The target is an HTH domain-containing protein from Halovenus.

Target sequence: MSEHGRETTYGLEDVTAVFEAREDYAEPLTATEVADELGCSRRTALNKLHDLESETDLTSKTVGARSRVWWIPVHV

Starting nanobody (VHH) binder, numbered sequentially along the chain: QVQLVETGGGLVQPGGSLRLSCTASGFLANARIMTWYRQAPGKQRELVAVINTALDSTNYTDSVRGRFTISRDNTKNMVYLQMNSLKPEDTAVYYCNVVLSKSWGQGTQVTVSS

Co-folded model of the target and the binder:
């Protein structure tokens, strides 16, 4: 299976780069915003965000009734 | 998994200087944002400095601006914190981190005292 751990890590690095390129790297982003930056579908971005959240301290929460945002936590 | 090793702390007199070093290895060691934090006894850990090589930028908390300089050597995966004009209030354990890391290193103690 994970002879291709590089591919999973590569995909996670791409999502991380979306946040790193923001002027405020801790800015919460929606899956749509991430998808726009990656040039992929919202479903693909959502899957990548869930993967990154499972592997790192990327954090998310539901905002309002139906939106979810993700952010890089600041440890202060 | 990221492994973080901080070195370079010590005891110095006010007005002195120290240079801290940080090595990151493992998963996310190539992240473009690396940070220095510090934690004084009984206080919350606070952000000290950020380097972002994606934006070619650095930023600092107000209390260290002009005295501390964060820098990075990408060829060695090393991050540095040059600390000049040290004051007793800079006394803390200093930690480096890479963005999204779940783990912390042991930190390096900086003590500024007469």
């Amino acid at each position: 299976m994970s002879e291709h751990g590089r591919e999973t890590t590569y995909g996670l690095e791409d999502v991380t780069a979306v946040f790193e390129a923001r002027e405020d790297y801790a800015e919460p982003l929606t899956a749509t915003e991430v998808a726009d930056e990656l040039g992929c579908s919202r479903r693909t971005a959502l899957n990548k965000l869930h993967d990154l959240e499972s592997e790192t301290d990327l954090t998310s929460k539901t905002v309002g009734a139906r939106s979810r945002v993700w952010w890089i936590p600041v440890h202060v | 998994q990221v492994q973080l090793v901080e070195t370079g702390g010590g005891l110095v007199q006010p007005g002195g200087s120290l240079r801290l070093s940080c090595t990151a290895s493992g998963f996310l060691a190539n992240a473009r944002i690396m940070t220095w934090y510090r934690q004084a006894p009984g206080k919350q850990r606070e952000l000290v400095a950020v380097i972002n090589t994606a934006l070619d930028s650095t930023n600092y908390t107000d209390s260290v601006r002009g005295r501390f300089t964060i820098s990075r050597d990408n060829t060695k995966n090393m991050v540095y914190l040059q600390m000049n004009s040290l004051k007793p209030e800079d006394t803390a354990v200093y930690y480096c981190n890479v963005v999204l890391s779940k783990s912390w290193g042991q930190g390096t103690q900086v003590t500024v005292s007469s």

All structures and mutational effects described here come from computation, not from experiment.

Round 1 introduces V99G and S101N in the binder's CDR3, where V99 rests against target Y25 and I72 and S101 grazes target D57. Should the binder carry both, its predicted affinity will fall. No reliable binding pose emerges, possibly because glycine removes a nonpolar contact. The parent sequence, meaning the best design so far, is retained.

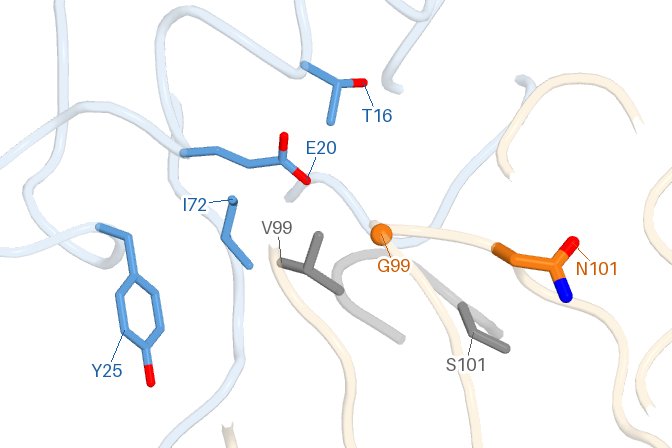
V99G and S101N near target Y25 and I72, with old side chains gray, new ones orange and target residues blue. The close-ups each come from a single predicted structure, whose polar contacts are dashed; the description keeps to bonds found in a majority of the models.

Round 2 pairs L55N in CDR2 with N97L in CDR3. L55 lies against target E23, while N97 has no stable contact. With these mutations, the modeled binder may well bind much as before. N55 only brushes target E23, and L97 target H75, suggesting that the original leucine contact contributes little. Neither mutation is kept.

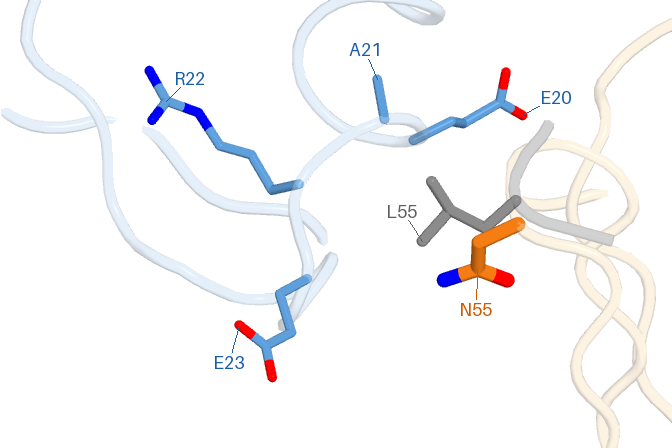
L55N beside target E20, A21, R22 and E23.

Round 3 tests V99M and S101G, replacing the valine on target Y25 and I72 and the serine near target D57. Modeling suggests that the pair, versus the parent sequence, greatly loosens binding. The variant cannot be placed with confidence and is dropped. Position 99 may need valine's compact shape, and glycine may make the loop too flexible.

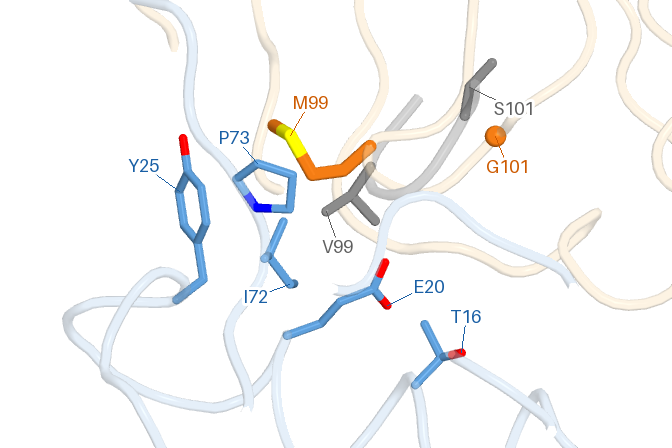
V99M and S101G near target Y25, I72 and P73.

Round 4 combines N52Y in CDR2 with S101H. N52 hydrogen-bonds to the backbone of target E20, and S101 lightly contacts target D57. The predicted outcome is a strongly destabilized complex. No dependable pose is found, and the parent sequence stands. Losing the asparagine's hydrogen bond is one plausible cause.

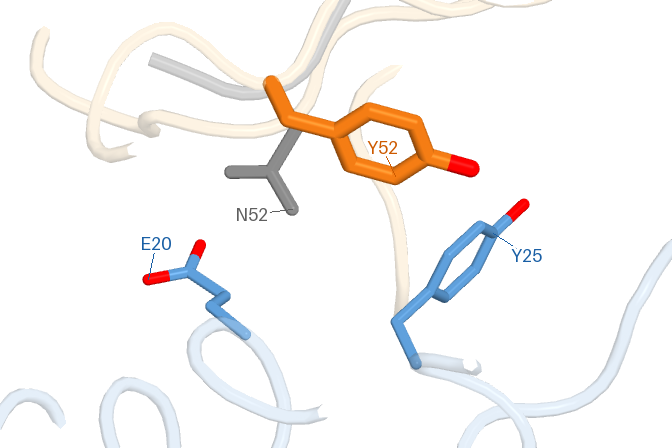
N52Y laid onto the parent pose, with target E20 and Y25.

Round 5 makes A54T and L100S. A54 touches target E20, while L100 nestles among target T16, L52, T56, L58 and I72 and forms a backbone-to-backbone hydrogen bond with target D57. The outcome is a large loss of predicted binding. The variant has no convincing pose and is discarded. Serine probably cannot fill leucine's largely nonpolar site, although A54T may contribute.

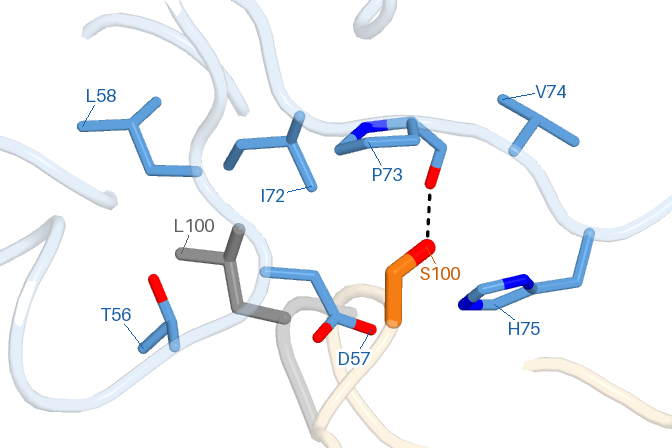
L100S with target T56, D57, L58 and I72.

Round 6 applies N52R and V99T, at the hydrogen bond to target E20 and the contact with target Y25 and I72, respectively. Should the binder carry these, its computed affinity will drop. The pose is uncertain, and neither mutation is kept. Arginine may be too long to reproduce the bond, while threonine puts a hydroxyl where valine offers a methyl group.

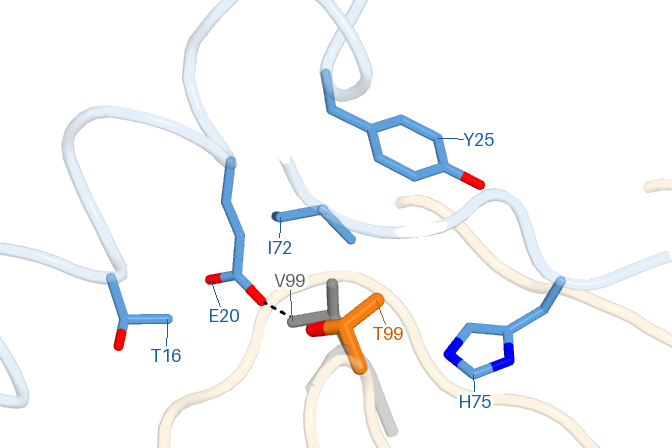
V99T near target E20, Y25 and I72.

Round 7 introduces I33N and L100Q. In CDR1, I33 contacts target E20 and Y25, its backbone hydrogen-bonding to that glutamate; L100 sits by target L58 and I72. With this pair, the binder is expected to bind far less avidly. It finds no reliable pose, plausibly because polar amides replace two hydrophobic contacts. The parent sequence stays.

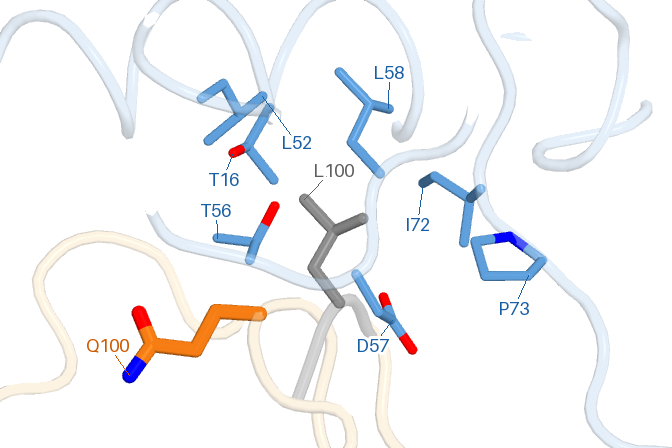
L100Q laid onto the parent pose, with target L52, L58 and I72.

Round 8 tests L28I and S101Q. L28 skims target T16 and T56, and S101 skims target D57. The modeled complex suggests that binding is essentially unchanged. I28 just reaches target T56, and Q101 target D57 and H75, so both appear peripheral. Neither is carried forward.

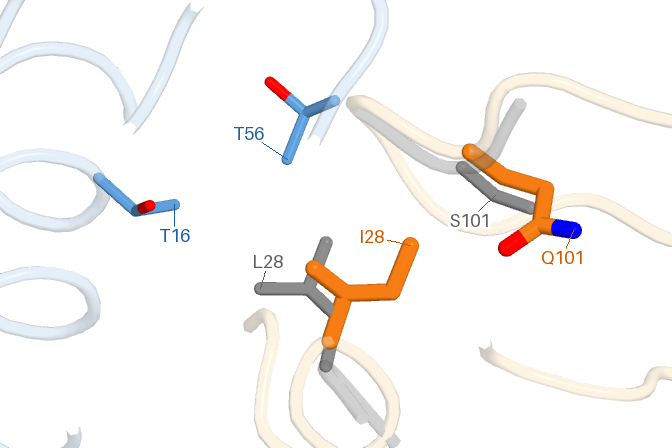
L28I and S101Q, with target T16 and T56.

Round 9 joins A31S, at a residue grazing target E20, with L100P, at the leucine whose backbone bonds to target D57. The computed outcome is severe destabilization of the complex. No trustworthy pose results, and the pair is dropped. Proline lacks both a backbone NH and leucine's reach, which probably suits this site poorly.

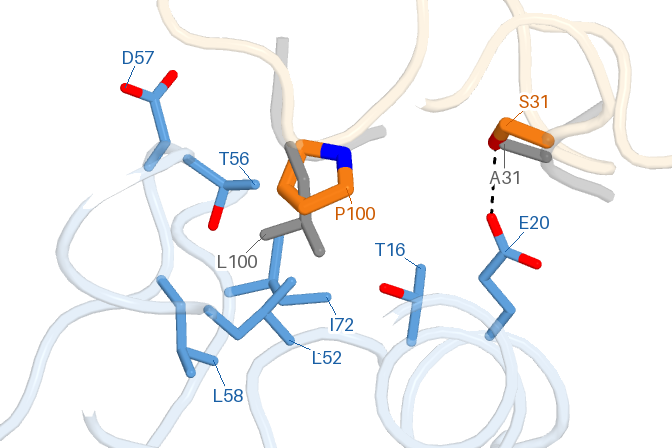
L100P and A31S, with target E20, D57, L58 and I72.

Round 10 makes R32H and K102R. R32 meets target E20 through packing, a salt bridge and a backbone hydrogen bond; K102 lies along target E55, T56 and D57. The outcome is a gain in predicted binding. H32 gives up the salt bridge but keeps the other contacts. R102 hydrogen-bonds to the backbones of target E53, S54 and T56 and forms a salt bridge with target D57. Its guanidinium group plausibly suits the exposed carbonyls at this helix end, though either mutation could supply the gain. Both enter the parent sequence.

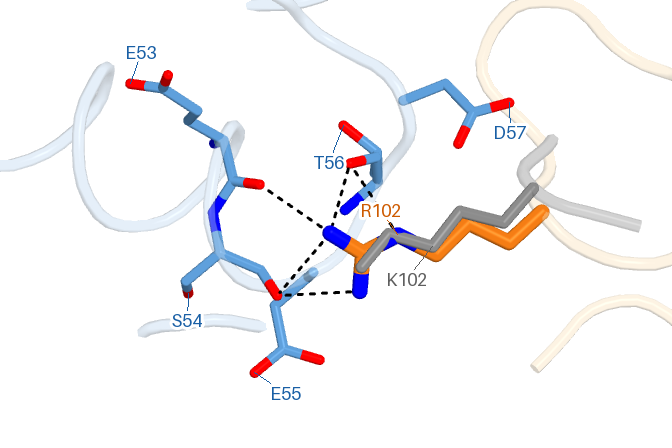
K102R beside target E53 through D57.

Round 11 introduces L100Y and R102Y, replacing the leucine by target L58 and I72 and the arginine paired with target D57. Should the binder carry both tyrosines, its predicted affinity will fall steeply. The pose is unresolved, and the parent sequence is retained. Tyrosine may fit the leucine site badly, and it cannot reproduce arginine's salt bridge.

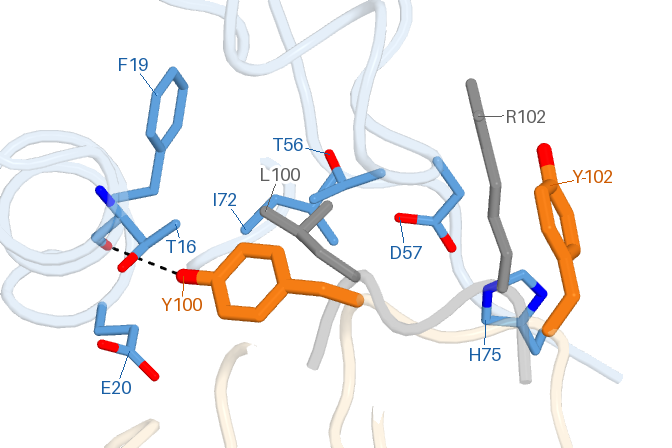
L100Y and R102Y near target T16, T56, D57 and I72.

Round 12 tests H32K and R102K. H32 contacts target E20, and R102 bonds to target E53, S54, T56 and D57. With two lysines, the modeled binder may well bind less avidly. K32 preserves histidine's contacts, but K102 loses the salt bridge and hydrogen-bonds only to target S54, while binder L55 leaves target A21. These losses may contribute, though H32K could also matter. The pair is set aside.

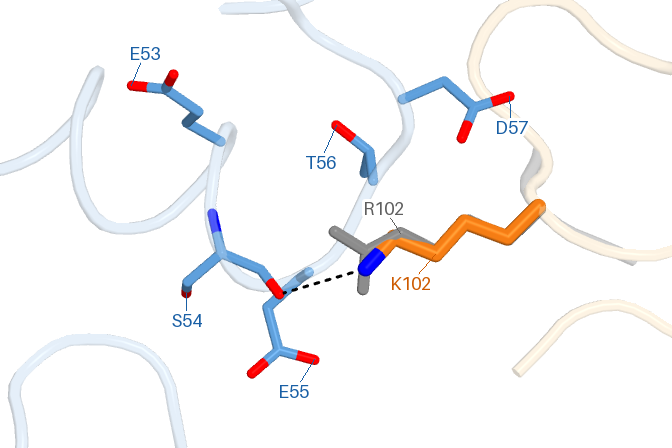
R102K with target E53, S54, T56 and D57.

Round 13 combines F27L with R102K. F27 leans on target L12 and T56, and R102 holds the target helix end and D57. The modeled complex suggests that the pair, versus the parent sequence, does not appreciably change binding. L27 retains only target L12, and K102 again hydrogen-bonds only to target S54. Unless F27L compensates, arginine's extra bonds may matter less than they appear to, and H32 more. The parent sequence stands.

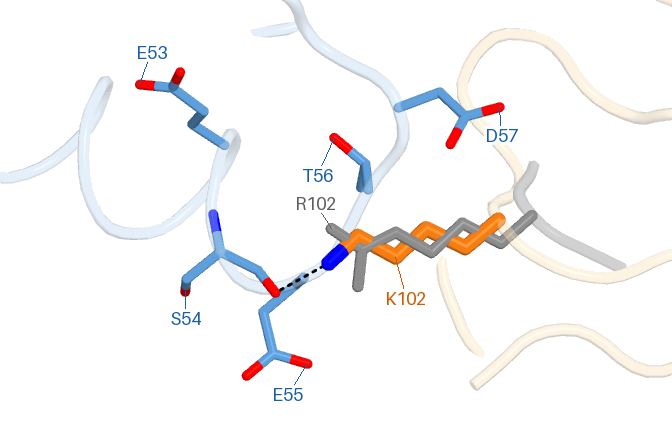
R102K alongside target E53 through D57.

Round 14 applies I33M and N52A. I33 rests on target E20 and Y25, and N52 bonds to that glutamate's backbone. The predicted outcome is a less stable complex. M33 keeps isoleucine's contacts, while A52 trades the hydrogen bond for contact with target Y25. Binder L47, L55 and N59 gain target H75, R22 and V76, respectively, and L100 loses target L52. The added packing may not repay the missing bond. Neither mutation is kept.

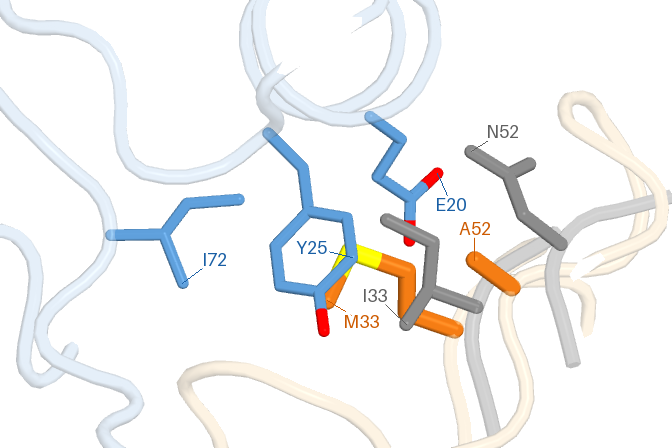
I33M and N52A with target E20, Y25 and I72.

Round 15 makes N30K and V99K. In the current parent sequence, N30 hydrogen-bonds to target E13, and V99 contacts target E20 and I72. The outcome is a large loss of computed binding. K30 has no lasting contact, and K99 shifts to target Y25, forming a hydrogen bond. Binder F27, H32 and A54 gain contacts, while L100 loses target L52. Giving up the original contacts likely outweighs these additions, and the variant is dropped.

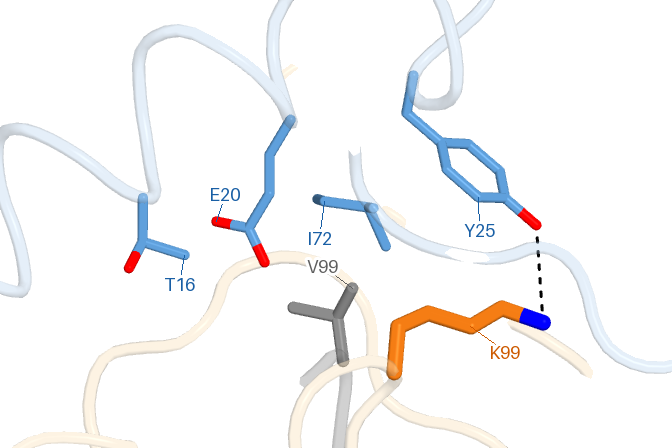
V99K near target E20, Y25 and I72.

Round 16 pairs N30K with L100Y, altering the residues that engage target E13 and the patch around target L58. Should the binder carry them, its expected affinity will fall sharply. K30 is again disengaged. Y100 keeps the backbone bond to target D57 and adds hydrogen bonds to target T16 and E20, but leaves target L52 and L58. Binder V99 gains target V74, and F27 loses target T56. New polar bonds seem not to offset what is lost, and the parent sequence stays.

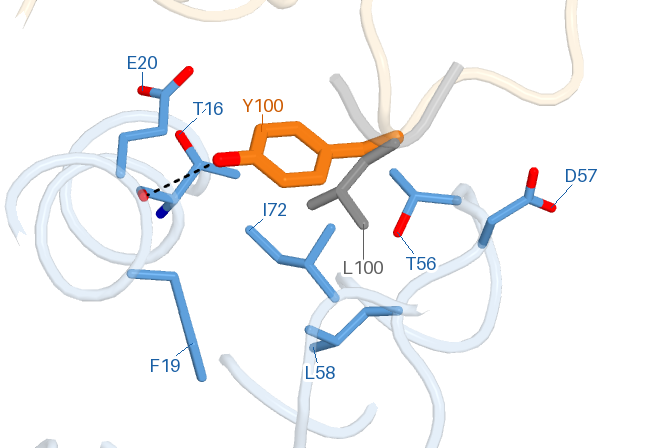
L100Y among target T16, E20, D57 and L58.

Round 17 tests A31S and L55V. A31 grazes target E20, and L55 rests on target A21. With these mutations, the modeled binder may well bind more avidly. S31 brushes target T16 and E20, and V55 stays on target A21. Binder L47 gains target V74 and H75, A54 gains target E20, and L100 loses target L52. The mutated residues' contacts do not explain the gain, which may reflect a small shift of the binder. Both enter the parent sequence.

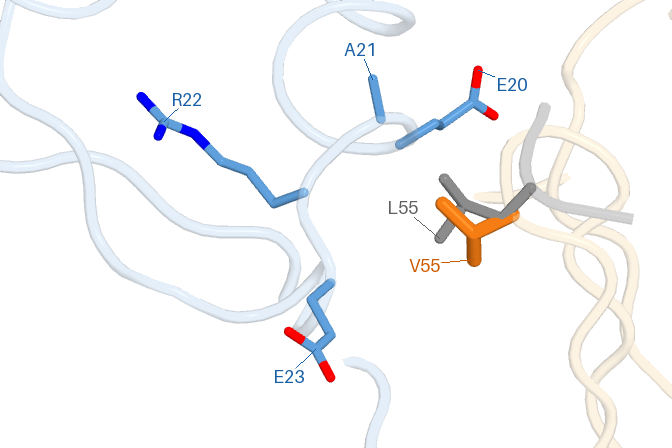
L55V beside target E20, A21, R22 and E23.

Round 18 introduces S31K and S101N. S31 lightly touches target T16 and E20, and S101 target D57. The modeled complex suggests that the pair greatly loosens binding. K31 only skims target E13 and E20, and N101 has no stable contact. Binder F27 leaves target L12, and L100 and R102 lose their hydrogen bonds to the backbones of target D57 and E53, respectively. These marginal positions may therefore help position their neighbors. The mutations are discarded.

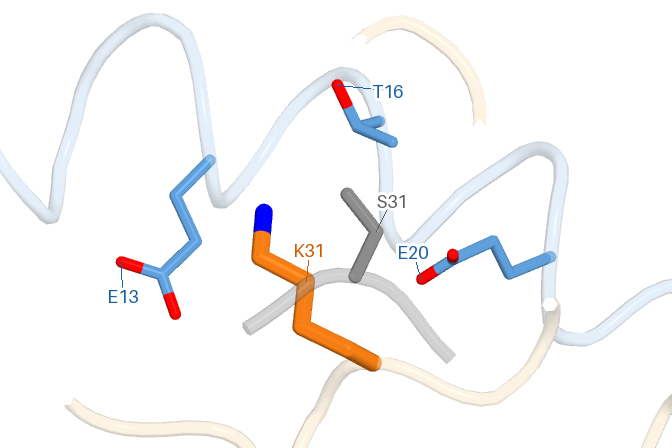
S31K near target E13, T16 and E20.

The best design carries A31S, R32H, L55V and K102R, from rounds 10 and 17. Its predicted binding is far better than that of the starting design, with moderate confidence in the interface.

Final sequence: QVQLVETGGGLVQPGGSLRLSCTASGFLANSHIMTWYRQAPGKQRELVAVINTAVDSTNYTDSVRGRFTISRDNTKNMVYLQMNSLKPEDTAVYYCNVVLSRSWGQGTQVTVSS

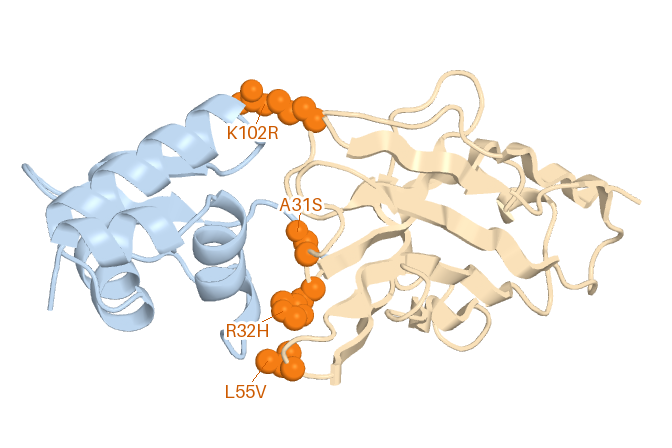
The final complex, with the target pale blue, the binder pale orange and side chains that differ from the start as orange spheres.

Because mutations come in pairs, preferences at single positions remain inferences. The predictions favor aliphatic binder residues at the center: L100 against target T56, L58 and I72 with its backbone bonded to target D57, V99 on target I72, and I33 on target E20 and Y25. Around them, they favor hydrogen bonds to target E20 from N52 and the backbones of H32 and I33, along with asparagine at binder position 30. Position 102 appears to suit a positive side chain near target D57, with arginine making the richer contacts. At the binder's edges, small S31 and compact V55 are favored together, while F27 covers target L12 and framework L47 meets target V74 to V76. The predictions disfavor polar, aromatic or proline replacements for L100, departures from V99 or N52, and lysine at binder positions 30 to 32, despite the nearby target glutamates.